# Fitting a minibinder to ProQ

How does a small helical protein meet a surface that mixes opposite charges with greasy patches? Our site, on the RNA chaperone ProQ from Pasteurellaceae, presents arginines in one region, a glutamate in another, and nonpolar side chains among them.

The target sequence: MSEQQVKTQNGNKTNPSVKEVIAYLADKFPLCFSIEGDAKPLKVGLFQDLAEALVDDEKVSKTLLRQALRTYTMSWRYLGACTANAQRVGLQGEDAGIVDEAQAEHAAQSLAVAKEAYAARKAEQRKEQRKEQRKEFFKKKAREEKMKKRVDVRVKKAPRISKEVSAKATAESLAALTNKFSKGNK

The starting binder, 63 residues long: SLRDMLREMESLYRERRARGMSEMSLRVMRQDLRSFRRAYRRGDDLRARVTYRMFMHIVYNLQ

The two are predicted to dock like this:
């Protein structure tokens, strides 16, 4: 982090990511934004204050700023802080109202739905992993049954001369062995 | 119910437009409404409920 700050930014025309904007906001307004620990509920309508405070900032567009604020305030960390009567803060950490009961209920339900969506996504990933594991398991079983059939057929046809060789056979070695050794040439 | 959620979203959108909410915010609300309707038509209840919460977040926490 510190080393990237001493060099010219690569791609001077590239927009910062939402995560980078959130970090920038936490650096510039540390009394209301945080990247670690518990979040503080923010003033309703903070976007306007933020846009005015950053009116001369060429690196953060209003669109990106709103997107960053939306992402920050929809995080589980933020929603978990929005309990009834929790104090909201403005850009300078000043008291800016409270989280009322309706707002706390909406935050709690949003957090619950987000957790449900995460769990559903993880369950679907595990289903796909099991499906792939079952496919690989049955592939291996089919290969093993094929190899057993080859060994059994070879044992029935061939007298007991080279029985140990079958344990090491590969596709190419097996082809060579069946042609040259099963007939007893030389 | 999802039908009740949609009615609520549509009512809140009309109310906020009438109050003069910024076009940027109204555009996001319309995007969320479209996403909700799409999820509802496909029977994707969870995605519809997630989209509903994103919409309500604009109304109750961002403005």

All structures and binding outcomes here are computational estimates, and none has been measured.

At the outset, the binder's second helix faces target R66 and R70, while its third runs from target E116 past H106 toward V44. Each candidate is made from the current lead and compared with it. Changed positions always belong to the binder.

## R to V at position 53

This candidate scores about level with the start. In the third helix, R53 hydrogen-bonds to target H106 and Q109. Valine gives up both bonds but still touches target S110 and V113, which suggests that packing is enough here. We keep the starting design.

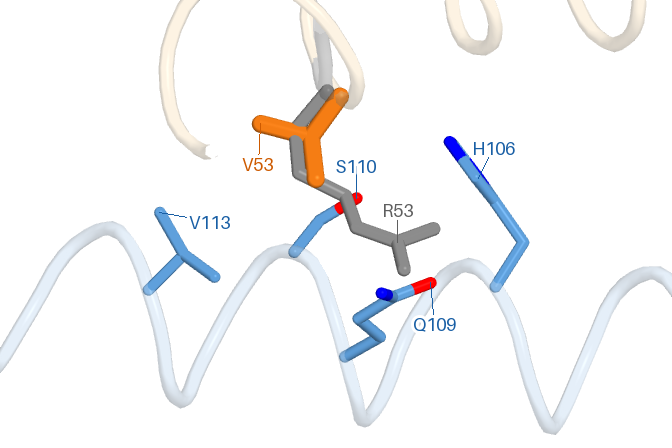
R to V at position 53, with the old side chain gray, the new one orange, and target H106, Q109, S110 and V113 blue. Throughout, dashed lines are the polar contacts of just the one model drawn; the text follows the consensus of the predictions, so the two can differ.

## L to V at position 46, M to W at position 54

Predicted binding is far weaker. In the lead's third helix, L46 rests against target E116 and A117, and M54 against target R70 and M74. The candidate cannot be placed reliably. Valine may be too short or tryptophan too bulky, but we cannot tell which matters.

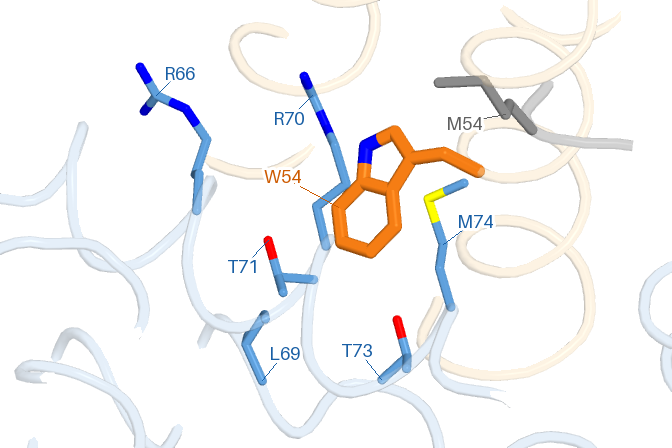
M to W at position 54, near target R70, T73 and M74.

## S to N at position 25, L to Y at position 46

By the model, this pair is much less likely to bind. S25, in the second helix, normally hydrogen-bonds to target R66, while L46 meets target E116 and A117. Either larger replacement might fit poorly, though no dependable binding geometry emerges to show how.

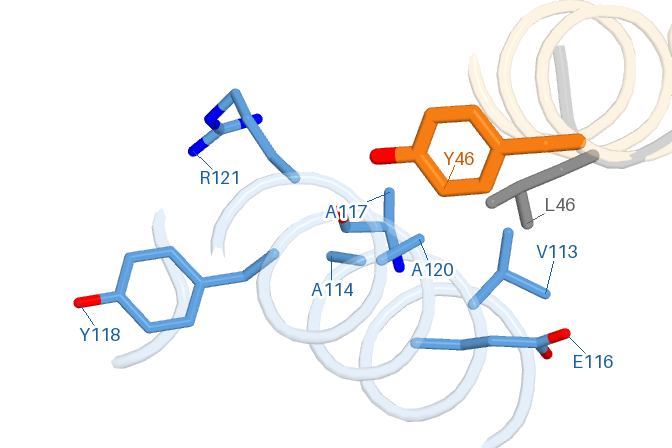
L to Y at position 46, laid onto the earlier design's pose, near target E116, A117 and A120.

## N to V at position 61

Valine here scores far above the current lead. Near the end of the third helix, N61 only grazes target V44, G45 and R88. V61 sits against target T73, and its backbone hydrogen-bonds to that of target G45. A compact nonpolar side chain plausibly lets the two main chains approach.

The gain comes despite losses elsewhere, including the salt bridge from binder D32 to target R70. We carry V61 forward.

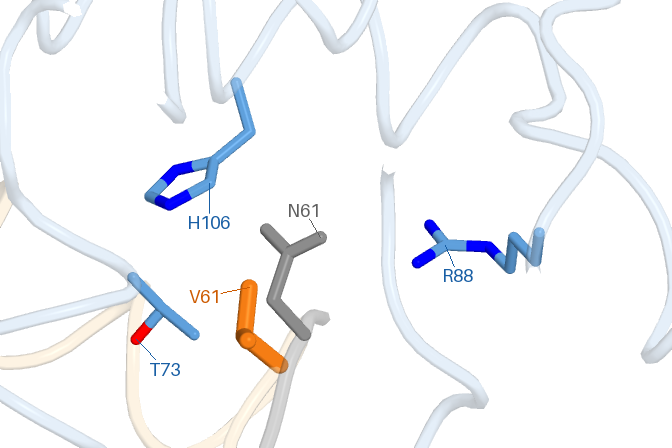
N to V at position 61, with target T73, R88 and H106.

## R to F at position 49, R to A at position 53

Replacing both arginines is expected to reduce affinity sharply. In the lead, R49 forms a salt bridge with target E116, and R53 hydrogen-bonds to target H106 while lying along Q109, S110 and V113. Neither new side chain can supply those polar interactions, a possible cause, but the candidate's placement is too uncertain to inspect.

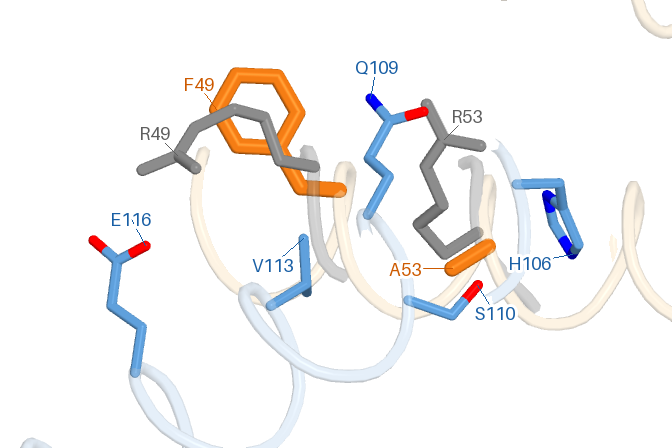
R to F at position 49 and R to A at position 53, with target H106, V113 and E116.

## V to E at position 28, D to S at position 45

Predicted binding is stronger. V28, in the second helix, hardly reaches target R70, whereas E28 lies against target R66 and forms a salt bridge with it. Binder D32 also regains target R70, and binder M24 picks up target F47.

Position 45 makes no lasting contact before or after. The new charge pair is thus the likelier explanation, although neither change is tested alone. Both enter the current lead.

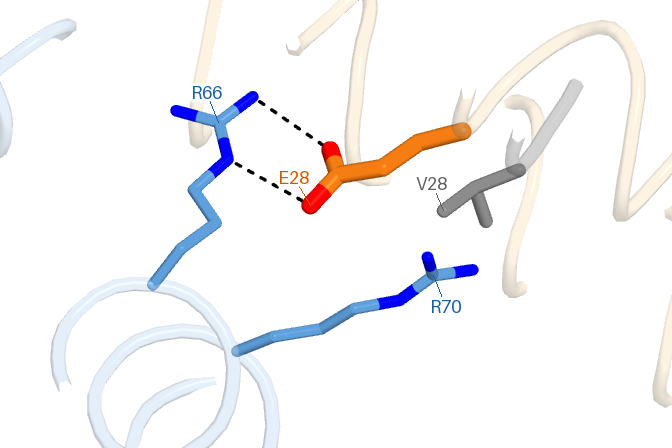
V to E at position 28, with target R66 and R70.

## L to V at position 46

On its own, this change scores below the lead. Valine loses leucine's hold on target E116 and A117, the binder shifts, and the salt bridges from binder D32 and R49 disappear. Leucine's extra reach may keep this end of the helix seated.

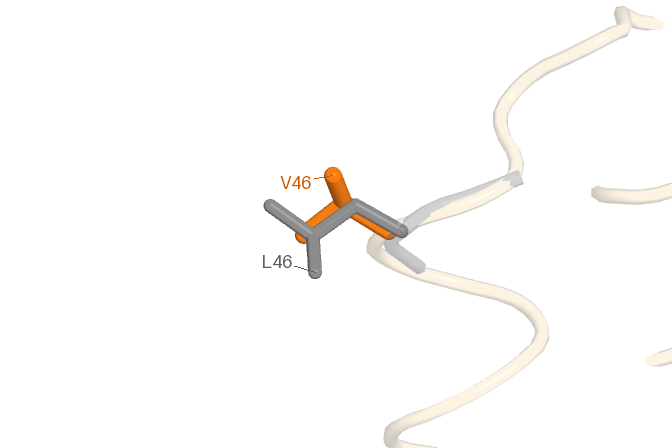
L to V at position 46, with the old binder laid onto the new pose and no target residue near enough to draw.

## Y to I at position 60

Expected affinity hardly moves. Late in the third helix, Y60 leans on target H106. Isoleucine keeps that contact and adds target Q103, while binder V61 loses target T73. An aromatic ring seems optional, but the lead retains tyrosine.

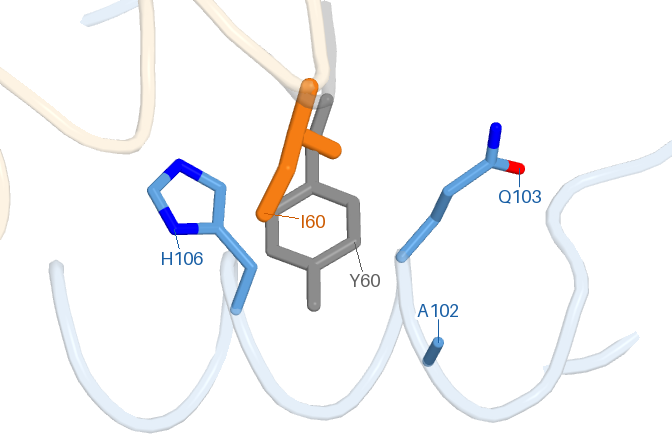
Y to I at position 60, with target A102, Q103 and H106.

## M to W at position 24

By the model, the tryptophan candidate is about as likely to bind as the lead. From the second helix, M24 touches target F47, K62 and R66, and W24 extends this to target T63. There appears to be room for bulk without any reward for it, so methionine stays.

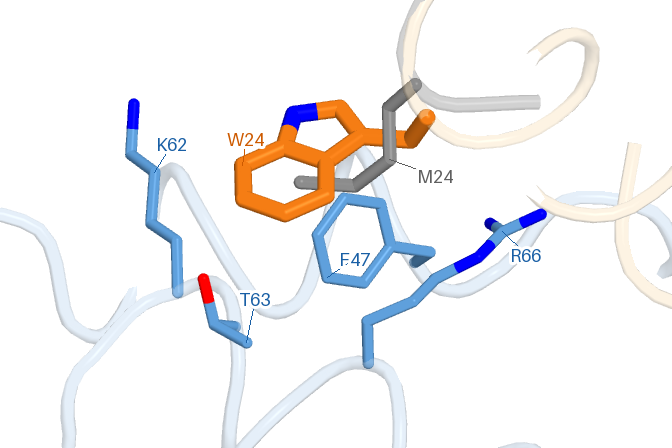
M to W at position 24, with target F47, K62, T63 and R66.

## H to Y at position 57

This change scores far below the current lead. H57, in the third helix, hydrogen-bonds to target T73 and H106 and nestles against them and target M74. Tyrosine merely brushes target T73 and M74. Histidine's small ring, with its two nitrogens, probably offers a bonding geometry that the longer phenol cannot copy.

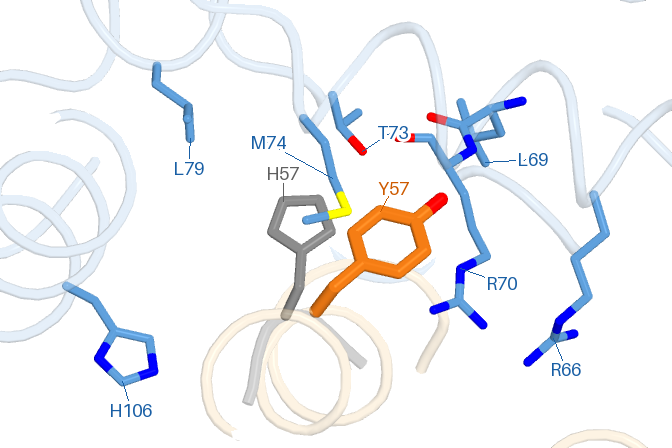
H to Y at position 57, with target T73, M74 and H106.

## S to D at position 25, V to Y at position 50

Together these make predicted binding much weaker. D25 trades serine's hydrogen bond for a salt bridge with target R66, which looks attractive. In the third helix, however, Y50 loses valine's contact with target V113. The binder moves, and its L46 leaves target E116. Tyrosine's bulk is a reasonable suspect, though the pair does not isolate it.

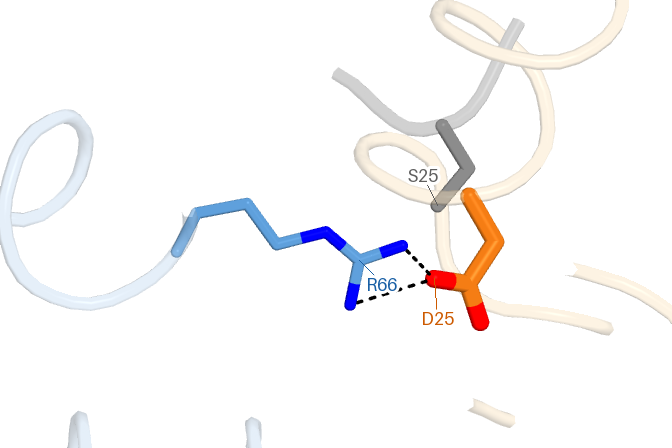
S to D at position 25, beside target R66.

## E to G at position 28, D to R at position 32

We expect a large reduction in affinity from this result. Glycine removes the salt bridge to target R66, and R32 puts a positive charge beside target R70, where aspartate supplied a negative one. The binder shifts, and its S25 loses the hydrogen bond to target R66. Lost attraction, added repulsion and glycine's tendency to loosen helices could all contribute.

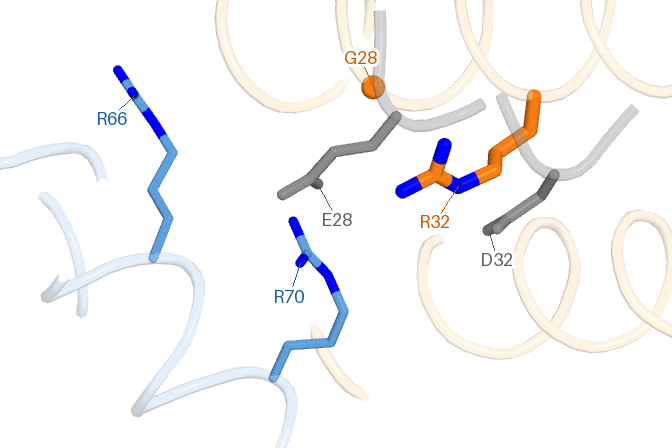
E to G at position 28 and D to R at position 32, with target R66 and R70.

## L to M at position 62

Methionine scores much like leucine. At the tip of the third helix, both lie against target R66, L69 and R70, so a similarly sized nonpolar chain apparently does the same job. The lead keeps L62.

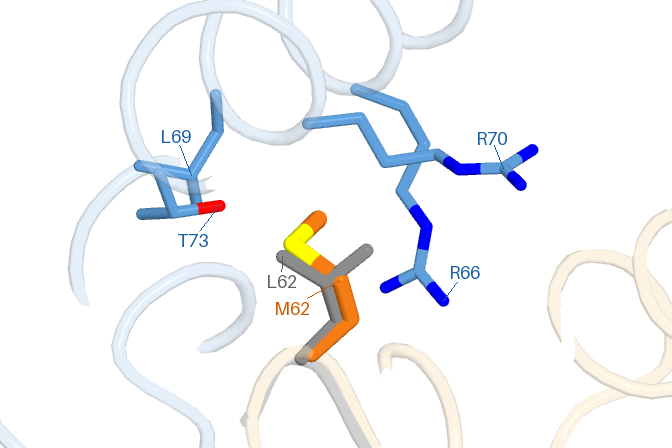
L to M at position 62, with target R66, L69, R70 and T73.

## D to T at position 32, F to I at position 55

Predicted binding is essentially unchanged. Threonine gives up the salt bridge to target R70, but binder E28 now pairs with that arginine, perhaps compensating. Position 55, in the third helix, has no persistent target contact with either side chain. Neither change is kept.

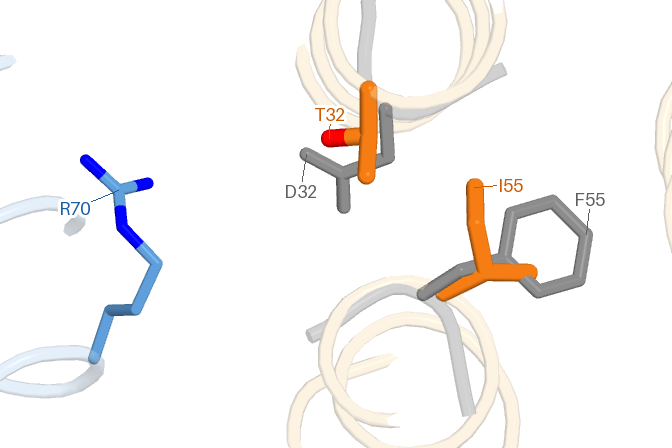
D to T at position 32 and F to I at position 55, with target R70.

## E to L at position 28, R to E at position 49

The model rates this candidate far less likely to bind. L28 still touches target R66 but cannot pair with its charge. E49 reaches target V113, yet faces target E116 with a like charge where there was a salt bridge. Binder V61 also loses its backbone bond to target G45. Poorer charge matching on both helices probably contributes.

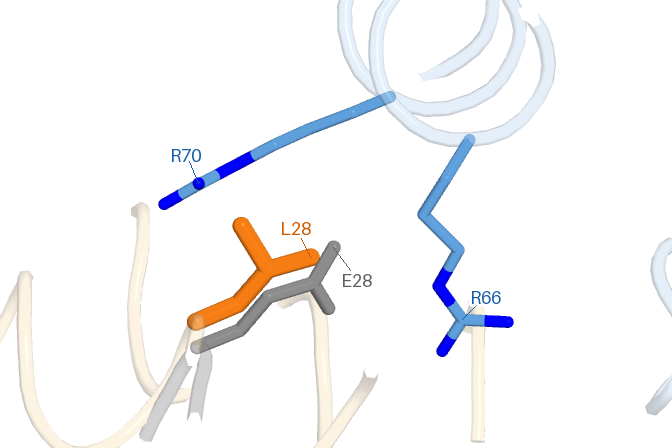
E to L at position 28, with target R66 and R70.

## R to K at position 49, L to E at position 62

This pair scores below the lead. Lysine preserves the positive charge, but touches target V113 instead of bridging to target E116. E62 gains salt bridges to target R66 and R70 while losing leucine's contact with target L69. The new charge pairs seem not to repay what is lost, though either change could be responsible.

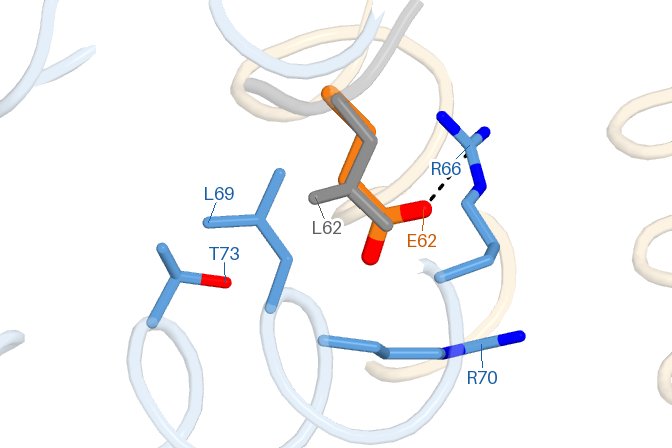
L to E at position 62, with target R66, L69, R70 and T73.

## L to F at position 62

Phenylalanine leaves expected affinity about where it was. It preserves leucine's contacts with target R66, L69 and R70 and also reaches target F47. This patch seems to accept several hydrophobic shapes, and leucine remains in the lead.

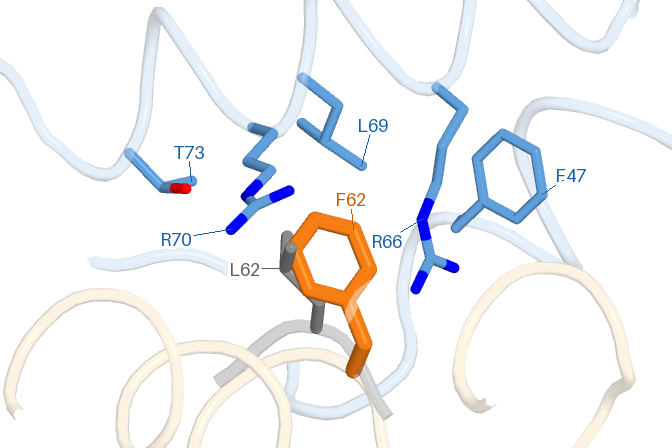
L to F at position 62, with target F47, R66, L69 and R70.

## L to Y at position 46

With tyrosine alone, predicted binding is weaker. Contact with target E116 and A117 lapses, the binder shifts, and its D32 and R49 lose their salt bridges. Since the smaller valine behaves similarly, this position probably depends on leucine's particular shape.

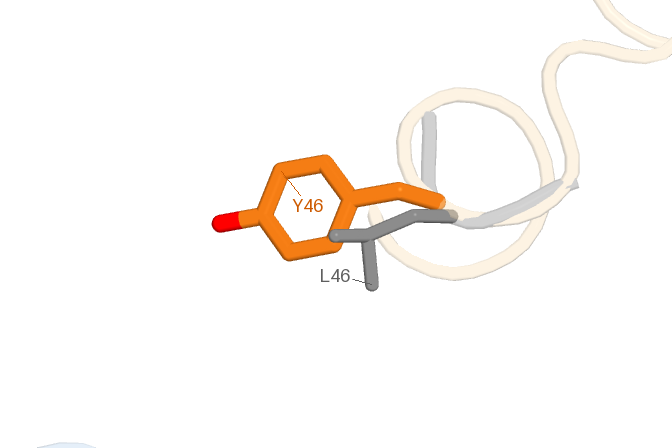
L to Y at position 46, with the old binder laid onto the new pose and no target residue near enough to draw.

## What ProQ asks of a binder

The best design overall carries N to V at position 61, V to E at position 28 and D to S at position 45. It scores far above the start, and its interface is predicted with confidence.

Its sequence: SLRDMLREMESLYRERRARGMSEMSLREMRQDLRSFRRAYRRGDSLRARVTYRMFMHIVYVLQ

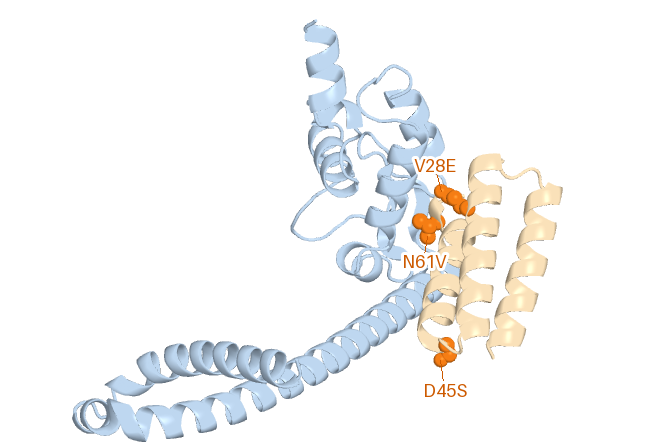
The final complex, with the target pale blue, the binder pale orange, and side chains that differ from the start as orange spheres.

Along the binder's third helix, the predictions favor a close fit: leucine at 46 against target E116 and A117, histidine at 57 between target T73 and H106, and valine at 61, where the backbone meets target G45. Paired changes also point, less firmly, to a small nonpolar residue at 50 and arginine at 49, opposite target E116.

On the second helix, they favor negative charge facing target R66 and R70. Glutamate at 28 supplies it, and with that present, aspartate at 32 appears dispensable. Binder positions 24, 60 and 62 accept the other hydrophobic side chains tried, and 53 tolerates valine in the starting design.

The predictions argue against tyrosine at 46 or 57, a shortened side chain at 46, and like charges beside target R70 or E116. They also caution against adding salt bridges while giving up nonpolar contacts that already fit.